# Side-chain substitutions in a minibinder against a Cannabaceae S-protein homolog

The binder covers a surface of the target, an S-protein homolog from Cannabaceae, made of a hydrophobic, aromatic-rich strand and nearby loops that mix nonpolar and charged residues.

Target sequence: MEFVKKAFIITLLVIISSSSSAVTSANNNDEKIGGIFVWPTRVQIFNNLNDEVQLTVHCRSGDDDLGAHVLASNQEYEFKFRINFTGTTLYSCSLTWIGGTGSYQLFKASRDSDRCASKCVWRAHNDGIYGFKEGRNQTKADIIYKWT

Starting 94-residue minibinder: QKVPDPPLPPPEDIRALIALYESPDVDDPDVKRVLDKYNIEPDARPRDDGSLAFTPKDGKPAIIFLNVAIDGERYHINLRGKGPEVRLRIINLD

The binder's third strand pairs with the target strand running from Ile36 to Trp39, while its N-terminal loop lies against target Arg82 and Phe85. All structures and outcomes are computed predictions; none is measured in a laboratory. Each candidate is made from the running best and compared with it.

(1) Q1R+N67Q changes binder Gln1, which has no steady contact, and Asn67, which hydrogen-bonds to the backbone of target Trp39 and rests against that residue and Ser118. The pair is predicted to be severely damaging and is dropped. No reliable pose emerges. Glutamine's extra methylene may misplace the hydrogen-bonding amide, although Q1R could contribute.

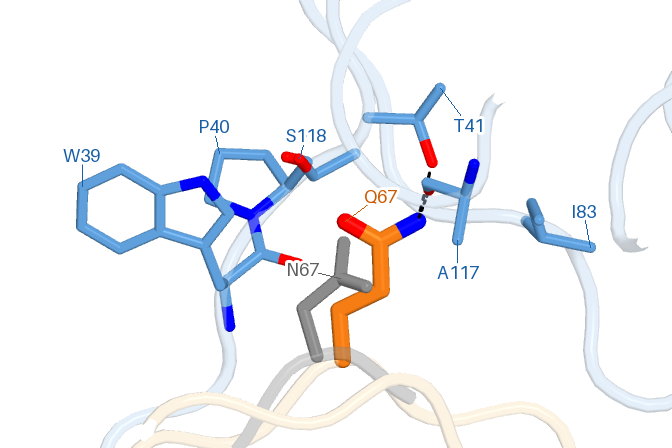
N67Q is shown with the old side chain gray, the new one orange, and target residues, including Trp39, Thr41 and Ser118, blue. Here and below, any dashes link polar atoms that lie close in one sampled model; only those that persist from model to model count as bonds in the text.

(2) P6F+N67P replaces binder Pro6, which lies against target Phe85, and Asn67, the partner of target Trp39. The modelled interaction gets much weaker, so the starting design stays. The binder cannot be placed with confidence. Proline lacks both a backbone NH and a side-chain amide, which plausibly disrupts strand pairing, but its effect is not isolated.

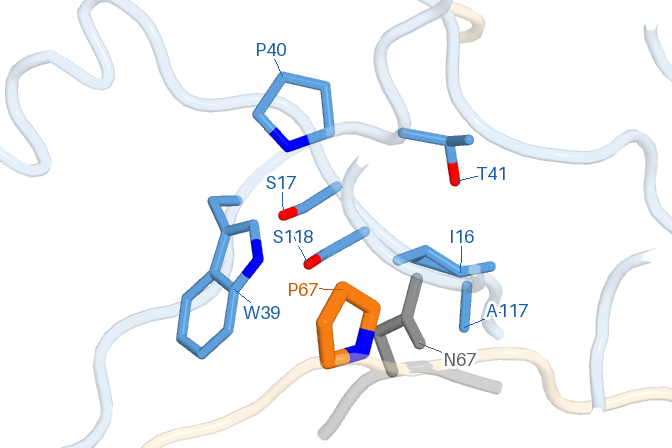
N67P is shown near target Trp39, Pro40 and Thr41.

(3) F65V+A69R alters binder Phe65, which contacts target Ile83 and Ser113, and Ala69, whose backbone pairs with target Phe37. This candidate is predicted to improve binding and becomes the running best. Val65 retains target Ile83, Arg69 keeps the backbone bond, and in a shifted pose binder Arg74 forms a salt bridge with target Glu134. Valine's preference for strands may help, as may the repositioning.

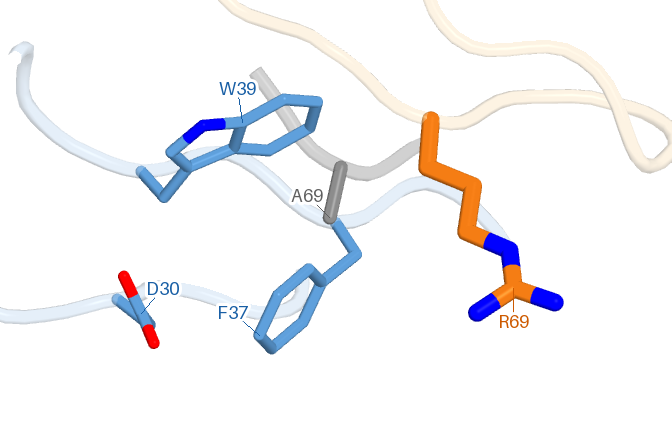
A69R appears beside target Phe37 and Trp39.

(4) L8I+I63V changes binder Leu8, now against target Glu31, Ile33 and Val38, and binder Ile63, against target Phe85. The modelled interface improves, and both substitutions are kept. Ile8 retains only target Val38, and Val63 still meets target Phe85. Binder Lys2, Val3 and Asp5 gain contacts with target Asp63, Asn84 and Arg82, respectively, suggesting that the N-terminal loop settles more closely.

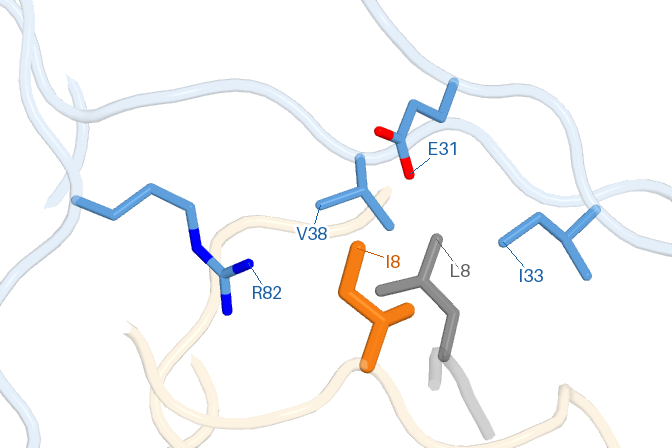
L8I is drawn with target Glu31, Ile33, Val38 and Arg82.

(5) Q1M+R80M replaces binder Gln1, which grazes target Asp63, and Arg80, which rests on target Gly87. The pair is predicted to be tolerated, without gain, and is not adopted. Met1 makes a backbone hydrogen bond to target Asp63, and Met80 preserves the Gly87 contact. A long side chain may suffice at position 80, even without a charge.

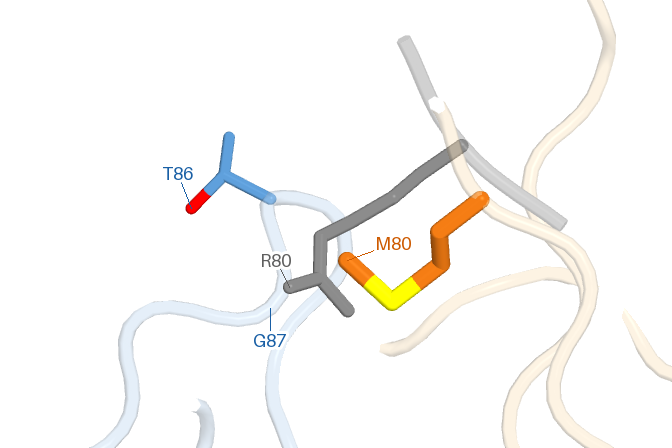
R80M is shown next to target Thr86 and Gly87.

(6) P4D+R80Q changes binder Pro4, in light contact with target Phe85, and again Arg80, beside target Gly87. This candidate is expected to be a weaker binder and is set aside. Both new residues only skim their partners, while binder Lys2 and Val3 lose their hold on target Asp63, Asn84 and Phe85. Aspartate may loosen the loop, or glutamine may offer too little nonpolar surface.

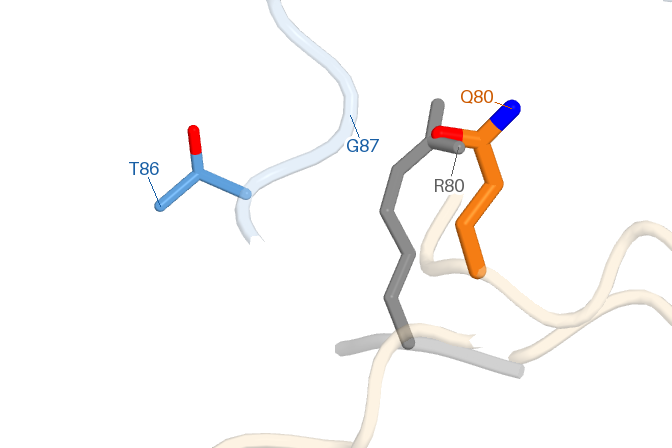
R80Q is shown next to target Thr86 and Gly87.

(7) V3T+V65F alters binder Val3, which contacts target Asn84 and Phe85, and Val65, which touches target Ile83 and makes a backbone hydrogen bond to Arg82. Predicted binding is about the same, and the running best stands. Thr3 only brushes target Phe85, whereas Phe65 reaches target Ile83, Gly87 and Ser113. Losses and gains may cancel, and position 65 appears to accept either hydrophobic residue.

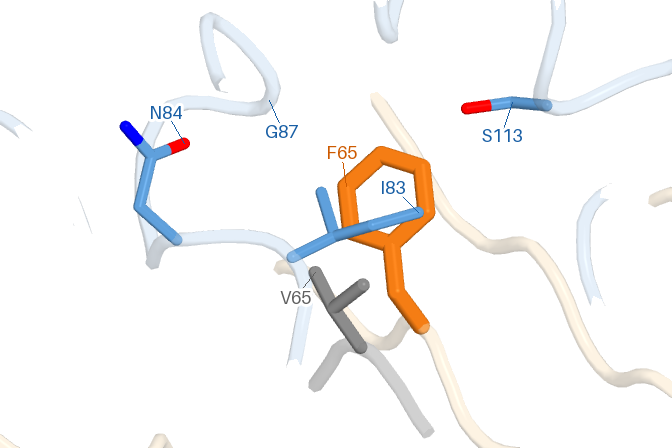
V65F appears among target Ile83, Gly87 and Ser113.

(8) D5E+G81L replaces binder Asp5, which lies against target Arg82, and Gly81, which has no stable target contact. The combination is predicted to be advantageous and is carried forward. Glu5 adds a salt bridge to target Arg82, probably through its longer reach. Leu81 also lacks a steady target contact, but could act through the binder's own fold.

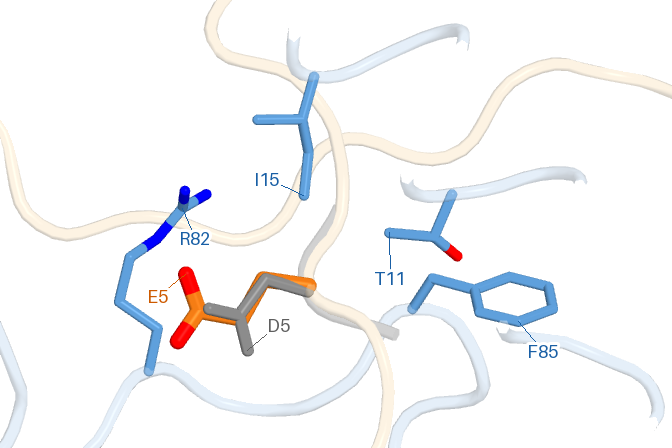
D5E is drawn with target Arg82 and Phe85.

(9) P6L+I70Y changes binder Pro6, now touching target Asn84 and Phe85 with a backbone hydrogen bond to Arg82, and binder Ile70, which grazes target Gly35. The modelled interface deteriorates sharply, and the candidate is discarded. With no dependable pose, contacts cannot explain the result. A looser loop or crowding by the tyrosine ring is possible.

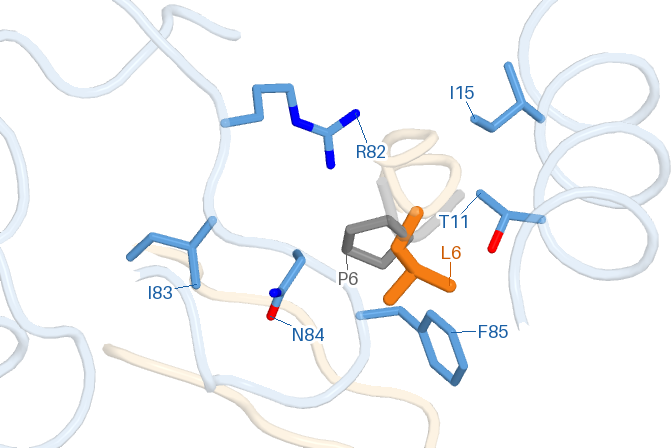
P6L, laid onto the earlier pose, is shown with target Arg82, Asn84 and Phe85.

(10) P6G+H76G removes the side chains of binder Pro6, against target Asn84 and Phe85, and binder His76, against target Ala117. This is predicted to impair binding greatly and is not kept. In a shifted pose, Gly6 keeps the backbone bond to target Arg82 but loses the packing, and Gly76 scarcely reaches target Ala117. Lost surface and added flexibility are likely causes.

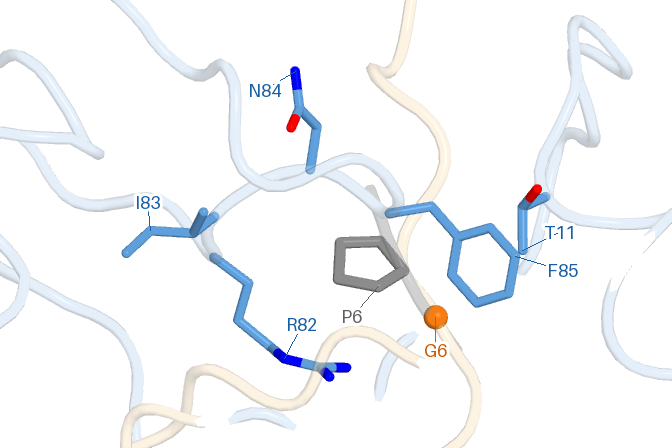
P6G is shown beside target Arg82, Asn84 and Phe85.

(11) P6E+R69A changes binder Pro6, with the same partners, and Arg69, which both pairs with and leans on target Phe37. The modelled interaction is essentially unchanged, so the running best remains. Glu6 still contacts target Phe85, and Ala69 keeps the backbone bond while touching target Trp39. Proline is thus apparently replaceable in this combination, and position 69 seems to work mainly through its backbone.

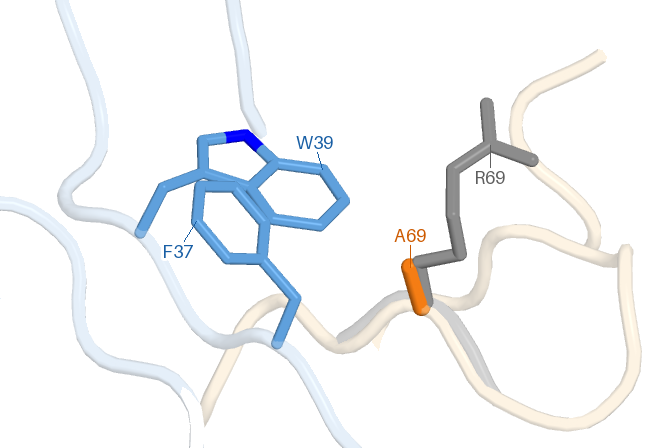
R69A appears with target Phe37 and Trp39.

(12) I14V+L66I alters binder Ile14, a helix residue just reaching target Ile36, and Leu66, which contacts target Val38. The modelled interaction gets stronger, making this the running best. Both positions keep their contacts, but the pose shifts, and target Glu134 gains a salt bridge from binder Arg74 and packing from binder Leu93. The benefit may therefore be indirect.

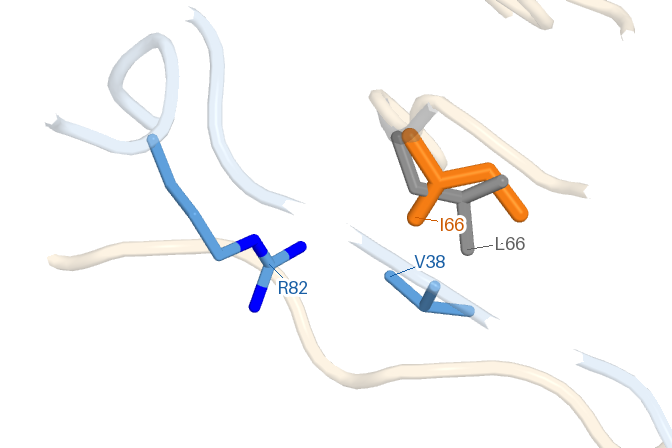
L66I is drawn with target Val38 and Arg82.

(13) I64V+I70V shortens two residues of the binder's third strand: Ile64, without a steady target contact, and Ile70, now against target Ile36. The candidate is expected to be a stronger binder and is adopted. Val70 stays on target Ile36, Val64 still has no steady partner, and binder Pro6 regains target Asn84. These small differences do not clearly explain the gain.

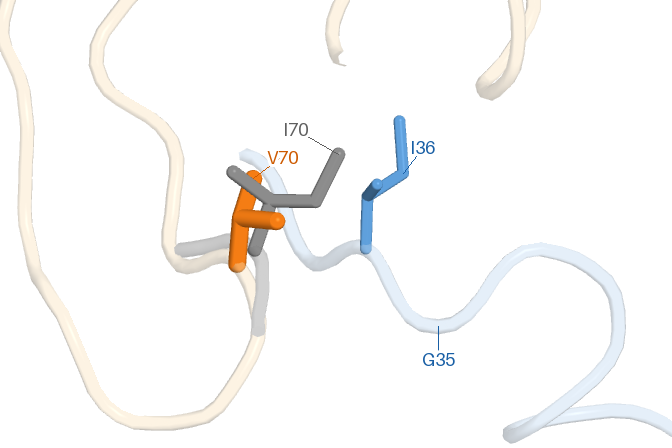
I70V is shown beside target Gly35 and Ile36.

(14) P6S+L93I replaces binder Pro6, which engages target Arg82, Asn84 and Phe85, and binder Leu93, which lies on target Trp39 and Glu134. The pair is predicted to be highly damaging and is rejected. Ser6 adds a hydrogen bond to target Arg82 but leaves Asn84 and Phe85. Ile93 keeps its partners and adds target Ser118, while binder Arg74 loses its salt bridge. The new contacts apparently cannot offset these losses.

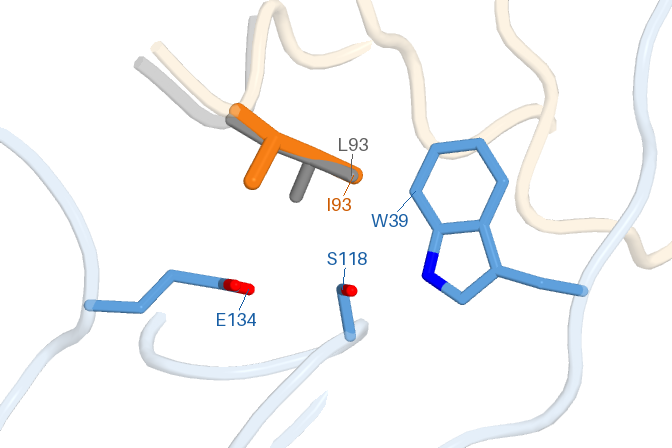
L93I appears with target Trp39, Ser118 and Glu134.

(15) V68L+H76P changes binder Val68, which sits against target Ile36 and Val38, and His76, against target Ala117. The modelled interface deteriorates severely, and neither substitution is retained. No trustworthy pose is found. Proline may break the binder's fourth strand, and leucine may fit the target strand poorly.

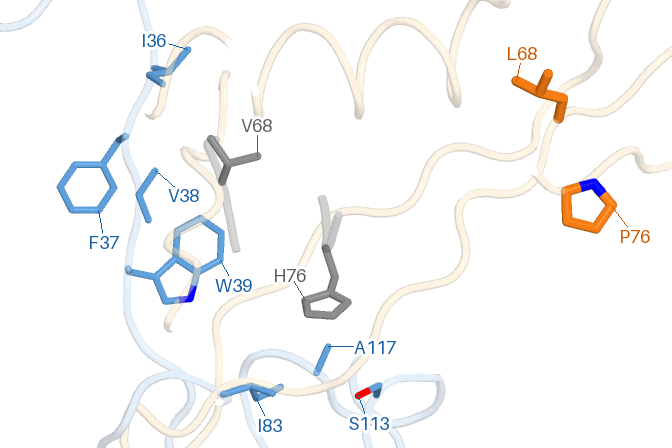
V68L+H76P, laid onto the earlier pose, is shown with target Ile36, Val38 and Ala117.

(16) P6F+H76R enlarges binder Pro6, beside target Asn84 and Phe85, and binder His76, beside target Ala117. This candidate is expected to be a far weaker binder, leaving the running best in place. Its position on the target is uncertain. Either larger side chain might crowd the interface.

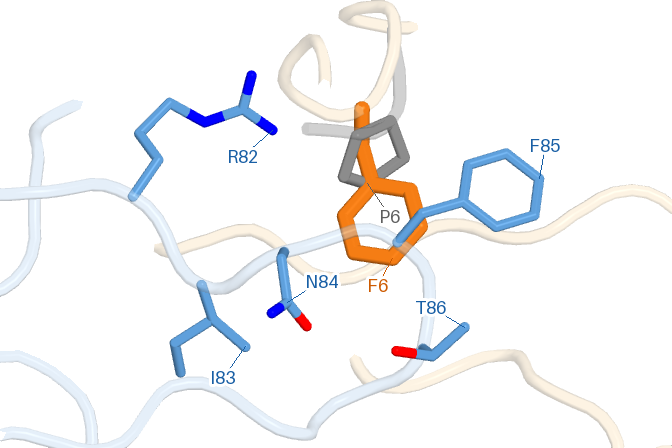
P6F, laid onto the earlier pose, is shown with target Arg82, Asn84 and Phe85.

The overall best is candidate 13, which carries D5E+L8I+I14V+I63V+I64V+F65V+L66I+A69R+I70V+G81L. Its interface is confidently modelled, and it is predicted to bind far better than the start.

Final sequence: QKVPEPPIPPPEDVRALIALYESPDVDDPDVKRVLDKYNIEPDARPRDDGSLAFTPKDGKPAVVVINVRVDGERYHINLRLKGPEVRLRIINLD

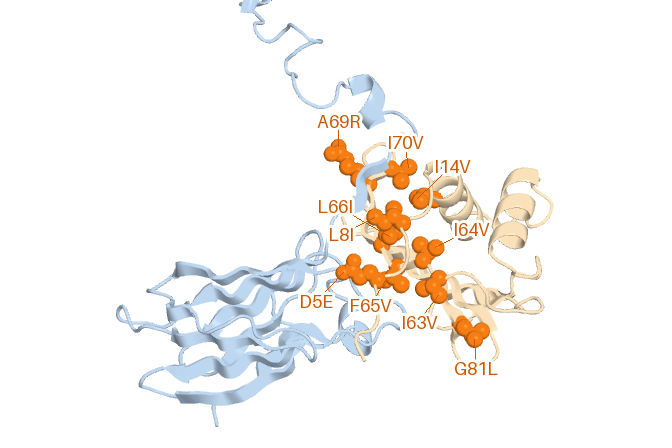
The final complex is shown with the target pale blue, the binder pale orange, and side chains that differ from the start as orange spheres.

The predictions favor a binder strand that pairs with target Phe37 and Trp39 through positions 69 and 67. Position 69 accepts alanine or arginine, whereas asparagine at 67 supplies further hydrogen bonds to target Trp39 and Thr41. Beta-branched hydrophobic residues at binder positions 65, 66, 68 and 70 suit target Ile36, Val38 and Ile83. Binder Val3, Pro6 and Val63 give target Phe85 nonpolar cover, and binder Glu5, Arg74 and Arg89 complement the charges of target Arg82, Glu134 and Asp114, respectively.

The predictions disfavor replacing binder Asn67 or His76, putting proline into the contacting strands, and placing glycine, serine or a bulky hydrophobic residue at position 6, where glutamate is the one tolerated replacement seen. Because substitutions come in pairs, these single-position preferences remain inferences. Overall, the predictions favor modest adjustments of shape and reach that preserve the strand pairing and the packing around target Phe85.